Side-chain requirements for a nanobody against an archaeal AsnC/Lrp protein

The target is an archaeal transcription regulator AsnC/Lrp ligand binding domain-containing protein, with the sequence: MVEAYCLISVRPGTSSEIFERVKELDNAISVEAVTGSYDIVAKIKAESLEVLTETVFSEIRGIKGVTSTSTLTVVDLE

The starting binder is a nanobody (VHH) of 124 residues: EVQLVESGGGVVQPGGSLRLSCAASGFTFSDYVMYWYRQAAGIERELIASILSSGRSWYADSVKGRFTISRDNSENTMYLQMNSLRAEDTGLYYCVKLENELGVFSGEDESEHWGQGTLVTVSS

A model of the two together, with the target as the first chain:
Amino acid sequence: MVEAYCLISVRPGTSSEIFERVKELDNAISVEAVTGSYDIVAKIKAESLEVLTETVFSEIRGIKGVTSTSTLTVVDLE
Amino acid sequence: EVQLVESGGGVVQPGGSLRLSCAASGFTFSDYVMYWYRQAAGIERELIASILSSGRSWYADSVKGRFTISRDNSENTMYLQMNSLRAEDTGLYYCVKLENELGVFSGEDESEHWGQGTLVTVSS
Repeated sequence: MVEAYCLISVRPGTSSEIFERVKELDNAISVEAVTGSYDIVAKIKAESLEVLTETVFSEIRGIKGVTSTSTLTVVDLE
Repeated sequence: EVQLVESGGGVVQPGGSLRLSCAASGFTFSDYVMYWYRQAAGIERELIASILSSGRSWYADSVKGRFTISRDNSENTMYLQMNSLRAEDTGLYYCVKLENELGVFSGEDESEHWGQGTLVTVSS
């Protein structure tokens, strides 16, 4: 029951391909192409921090063309 | 100081096997996700396997079914058993540790420590 936003940077010319690969992840509940310092934002819902770690550091970062990620975990302020 | 020392690389014929080791020191090994990357000449580094502190593992499609990652937290050592080796497996194999502890995300996922690599050559 952990949610996070994974900000993804990719090599030029690879955004569409990587966007579709990230959409194929079972625990990616939304995926958007964006402007700015990152190219793709994925919202990940994971059963545990262990699963979130595997998603980010293996499944996403293992896609050829991904150059960097920044993962922001969702917190409850109330 | 974090140190990662790979060993076990060598020359092997197609279809053969090798077992790589990574001796780790300078951090609490059992708290961290560990990785094997490889790099063939003229190609970008490729993440091929990962293993969580729990022993849960992930494999890239290019090696799934042929390679097995494992770890011995009591010996601070990670292993890669490589079977059914092919010419395309030739490359420099790196042991990698992320700066992030399991389950801790700070918004900077790229902080990594890399070993020096061990060379695997698959040729007849």

The target site combines a helical stretch from L49 to G62, a strand from T67 to T73, and loop residues R11, K64 and G65. The helical part mixes acidic E50, E54 and E59 with aromatic F57 and basic R61, while the strand is rich in serine and threonine. Numbering is sequential along each chain and follows no antibody scheme. All structures and binding outcomes here are computed predictions, not measurements. Each mutant carries substitutions in the binder and is compared with the parent, the best design up to that point.

The first mutant, W58->Y + L98->A + N100->Y + D109->Y, shrinks a CDR2 aromatic, trims a CDR3 leucine and adds two tyrosines to CDR3. The starting design has no reliable placement on the target, so its residues have no assignable contacts. The mutant is disfavored by the calculation. Its placement is also uncertain, leaving no structural explanation.

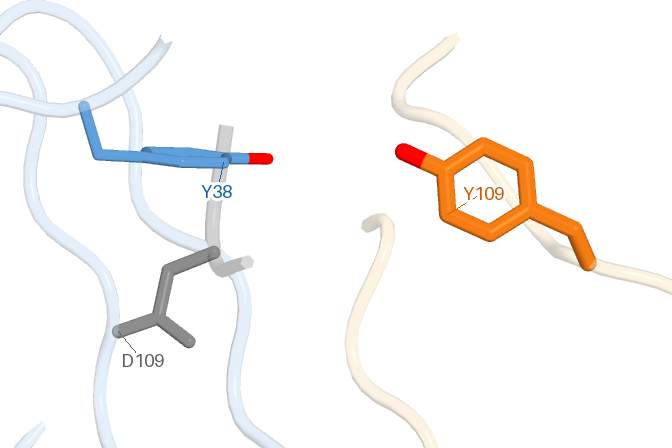
D109->Y is shown near target Y38 with the parent laid onto the mutant's pose, the old side chain in gray, the new one in orange and the target in blue. Only one of the repeated predictions is pictured each time, with dashes for its possible hydrogen bonds; the text counts only contacts that most of the models share.

L52->R + E112->Q puts a positive charge in CDR2 and removes a negative one from CDR3. The modelled interaction gets weaker, and no dependable pose emerges to show why.

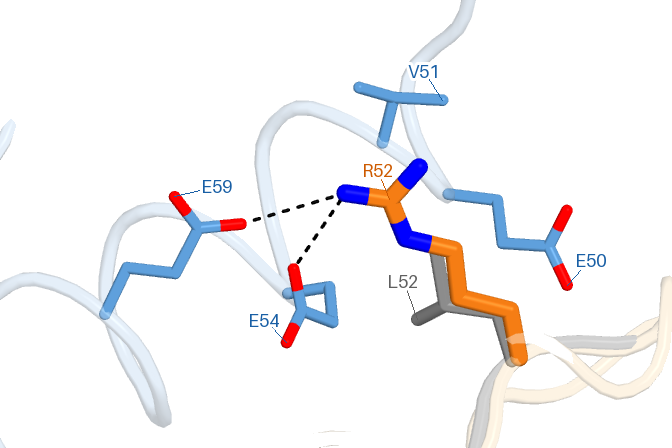
L52->R is shown with target E50, V51, E54 and E59, the parent laid onto the mutant's pose.

W58->H exchanges the CDR2 tryptophan for a smaller, more polar ring. This is predicted to impair binding. The large indole surface may be useful, although the pose remains too uncertain to identify its partners.

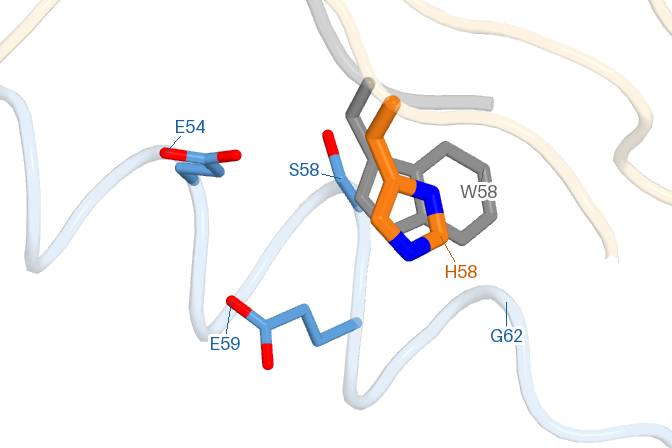
W58->H is shown with target E54, S58, E59 and G62.

S57->R + G107->N + D109->Y + E110->L adds an arginine to CDR2 and replaces a flexible glycine and two acids in CDR3. The combination is predicted to be deleterious. With the complex still ill defined, no single cause can be identified.

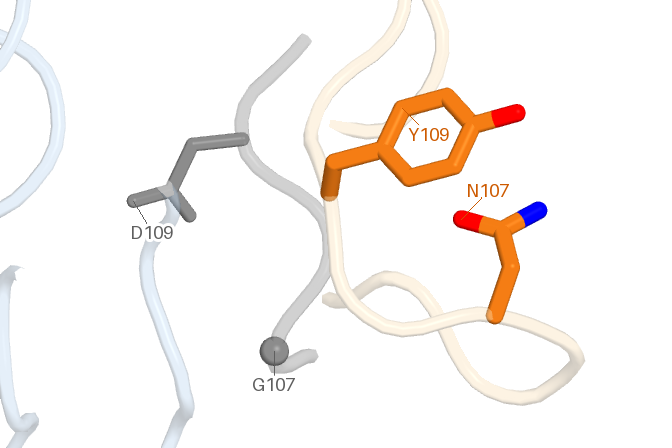
D109->Y and G107->N are shown with the parent laid onto the mutant's pose and no target residue close enough to draw.

L52->Y + S54->D + S57->T + G107->A gives CDR2 a ring, an acid and a branched side chain, and adds a methyl group in CDR3. It is predicted to diminish binding, again without a trustworthy geometry to interpret.

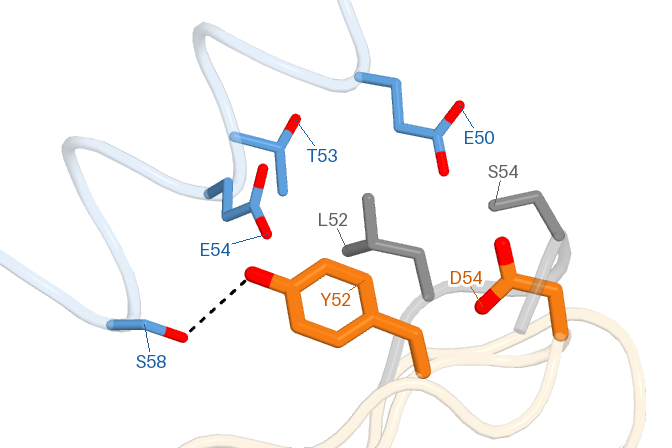
L52->Y and S54->D are shown with target E50, T53, E54 and S58.

Within CDR3, L98->D + E108->Y turns a hydrophobic position acidic and an acidic one aromatic. The calculation disfavors the pair, and the binder's position stays unresolved.

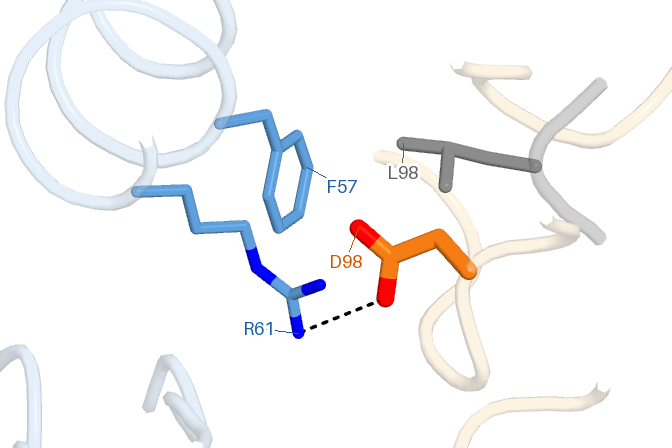
L98->D is shown with target F57 and R61.

W58->R + D109->T makes the CDR2 position basic and the CDR3 position uncharged. The effect is predicted to be roughly neutral, and the parent is retained. A defined pose does appear, in which binder R58 forms a salt bridge with target E54 and rests against target S58, while binder T109 only grazes target Y38, S68, T69 and S70. A plausible charge pair thus need not bring a net gain.

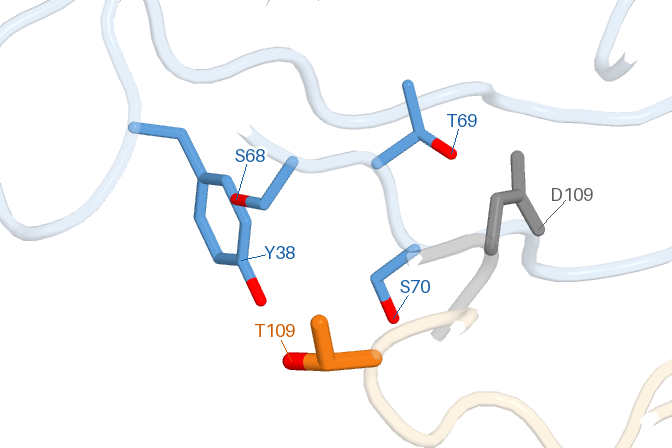
D109->T is shown with target Y38, S68, T69 and S70, the parent laid onto the mutant's pose.

S50->K replaces a small CDR2 side chain with a long, charged one. The modelled interaction weakens. Lysine may be too large here, but there is no reliable pose to confirm this.

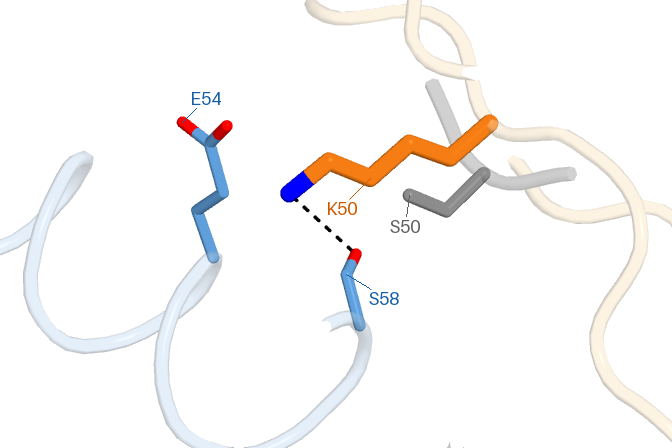
S50->K is shown with target E54 and S58.

E110->D shortens a CDR3 acid by one methylene group. It is predicted to improve binding, and this mutant becomes the parent. In a now well-defined complex, binder D110 forms a salt bridge with target R61 and lies against target S68. Since the charge is unchanged, the gain probably reflects a better positioned, less mobile carboxylate.

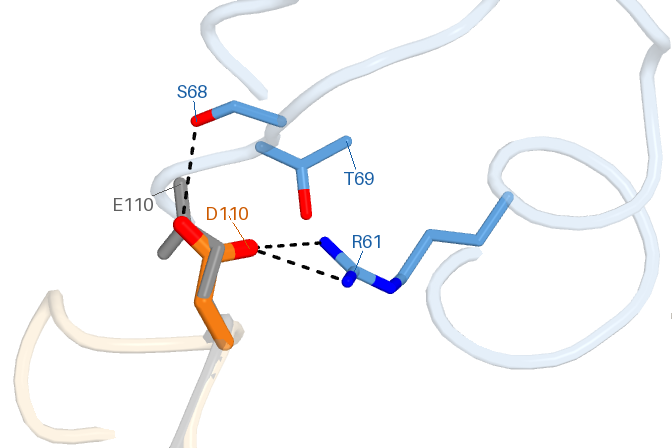
E110->D is shown with target R61, S68 and T69.

S54->R + W58->N + L98->F + G107->L alters both CDR2 and CDR3. In the parent, S54 hydrogen bonds to target E50, W58 covers target E54 and S58, L98 meets target F57, and the G107 backbone hydrogen bonds to target S70 and T71. The mutant is strongly disfavored by the calculation and has no settled pose. Lost aromatic packing or crowding beside the target strand could each contribute.

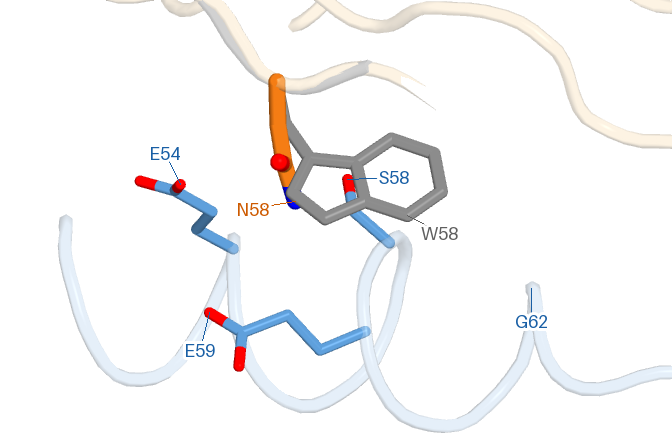
W58->N is shown with target E54, S58, E59 and G62, the mutant laid onto the parent's pose.

The next mutant is S50->G + L98->I + D109->Y + D110->A. In the parent, S50 hydrogen bonds to target S58, L98 touches target F57, and D110 pairs with target R61. Binder D109 sits against target F57 and hydrogen bonds to side chains and backbone along target T69 to T71. The modelled interaction gets much weaker, and the placement becomes uncertain. Removing these polar anchors together is a likely cause, though their shares cannot be separated.

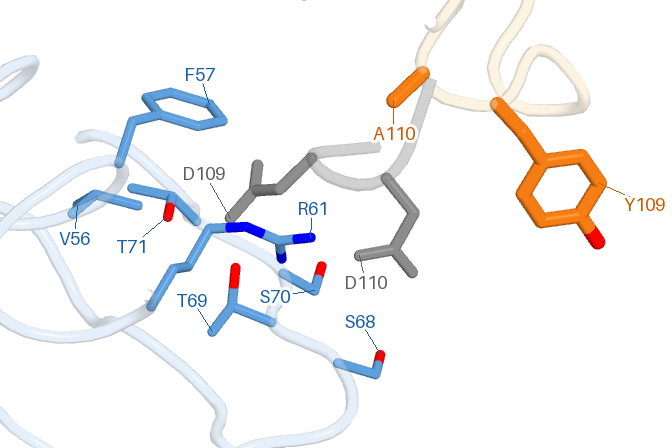
D109->Y and D110->A are shown with target F57, R61 and S68 to T71, the mutant laid onto the parent's pose.

In S57->Q + E101->R + V104->E + E112->Y, the outgoing E112 forms a salt bridge with target R61, binder S57 just brushes target E54, and the other two make no lasting contact. The set is predicted to be beneficial, and all four substitutions pass into the parent. Binder Y112 lies against target F57 and hydrogen bonds to target R61, while the other new residues have no steady partners and binder F105 loses contact with target V56. Tyrosine plausibly suits adjoining aromatic and basic groups, but it is not tested alone.

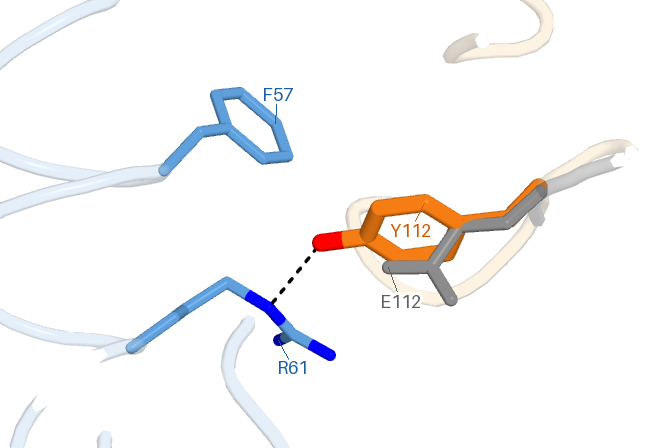
E112->Y is shown with target F57 and R61.

L52->F + L98->E + N100->I + L102->E replaces three binder leucines and an asparagine. Of these, L52 touches target E50, L98 target F57, and L102 target E50 and T53, while N100 has no stable partner. The mutant is predicted to impair binding severely. Binder F52 now meets target T53 and E54, binder E98 and I100 touch target F57, and binder E102 scarcely reaches target T53. Binder E98 also forms a salt bridge with target R61, while binder D110 loses its own. The new acid may compete for that arginine and be costly to bury beside a phenyl ring.

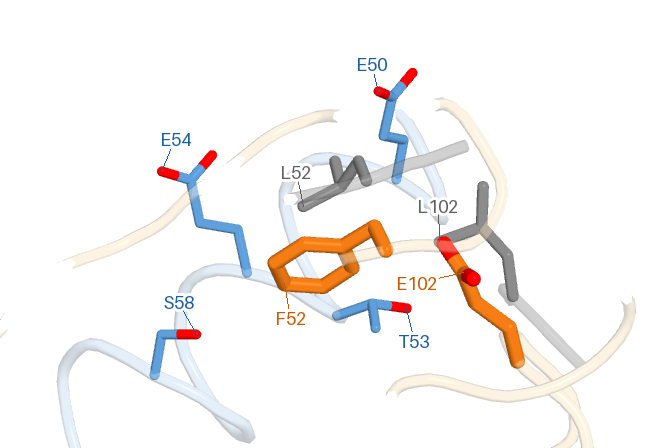
L52->F and L102->E are shown with target E50, T53, E54 and S58.

L52->F + F105->D changes the leucine next to target E50 and a CDR3 phenylalanine nestled among target L49, L52, T53, F57, T71 and T73. It is predicted to diminish binding. Binder F52 spreads across target E50, T53 and E54, but binder D105 holds no contact and binder G107 loses its hydrogen bonds to the strand. Aspartate probably cannot replace a ring in this largely nonpolar patch, even though binder L102 picks up some of the packing.

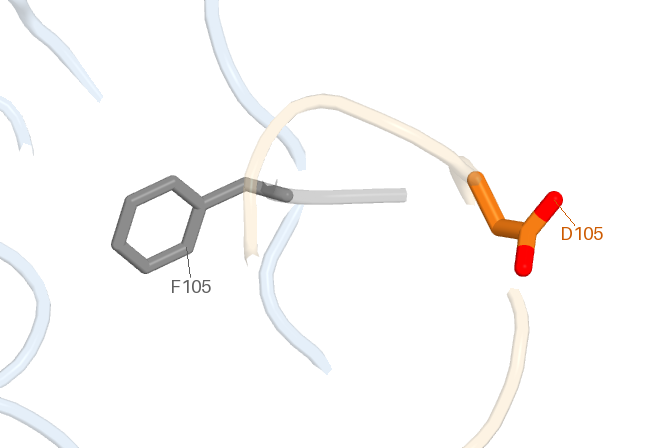
F105->D is shown with the parent laid onto the mutant's pose and no target residue close enough to draw.

W58->S removes the indole that, in the current parent, lies over target S58 and E59. It is predicted to be strongly deleterious, and the complex is no longer well defined. As a lone substitution, it suggests that this position needs a broad packing surface.

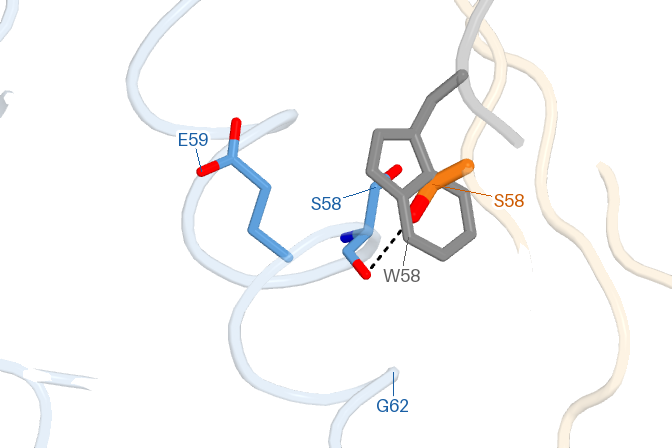
W58->S is shown with target S58, E59 and G62.

L52->F + L102->E replaces two binder leucines that touch target E50, the latter also touching target T53. The pair is predicted to boost binding greatly and is carried forward. Binder F52 spans target E50, T53 and E54, and this wider packing may supply the gain, though neither substitution is tested alone. The contacts explain no benefit from binder E102, which sits near the like charge of target E50, and binder G107 loses its backbone hydrogen bond to target T71. The earlier mutant with this same pair differs only by L98->E + N100->I, so its large predicted loss traces to one or both of those.

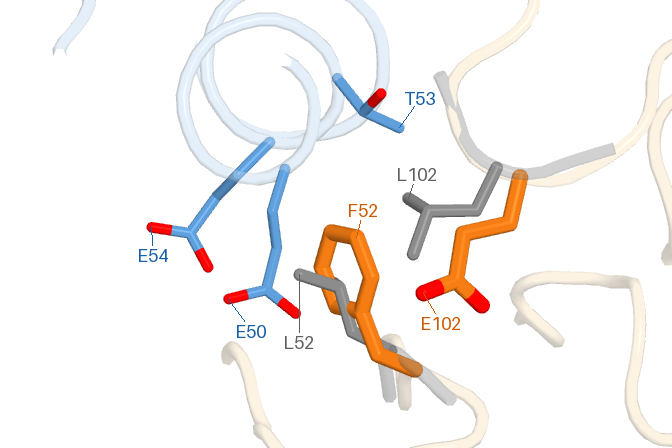
L52->F and L102->E are shown with target E50, T53 and E54.

This mutant is the best design overall, with a confidently modelled interface and far stronger predicted binding than the start. It carries L52->F + S57->Q + E101->R + L102->E + V104->E + E110->D + E112->Y, giving the sequence: EVQLVESGGGVVQPGGSLRLSCAASGFTFSDYVMYWYRQAAGIERELIASIFSSGRQWYADSVKGRFTISRDNSENTMYLQMNSLRAEDTGLYYCVKLENREGEFSGEDDSYHWGQGTLVTVSS

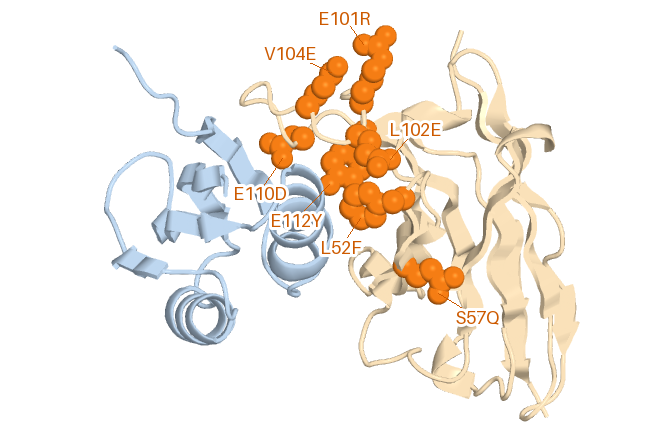
The whole final complex is shown with the target in pale blue, the binder in pale orange and the side chains that differ from the start as orange spheres.

Against this target, the predictions favor aromatic packing on the helical face and short acids beside the strand. In the binder's CDR3, F105 covers the nonpolar patch, L98 and Y112 lie in the region of target F57 and R61, and G107 and D109 hydrogen bond to the strand. Position 110 pairs with target R61 and favors aspartate over glutamate. In CDR2, the favored design has broad rings at 52 and 58, a small S50 bonded to target S58, and R56 paired with target E50 and E54. Further support, not probed by substitution, comes from binder Y35 on target F57, binder L47 on target S58 and G62, and binder E44 with target R11.

The predictions argue most directly against shrinking binder W58 to histidine or serine and against lysine at 50. With less certainty, since these substitutions come in combinations, they also disfavor acids at 98 or 105, side chains at 107, and tyrosine in place of D109.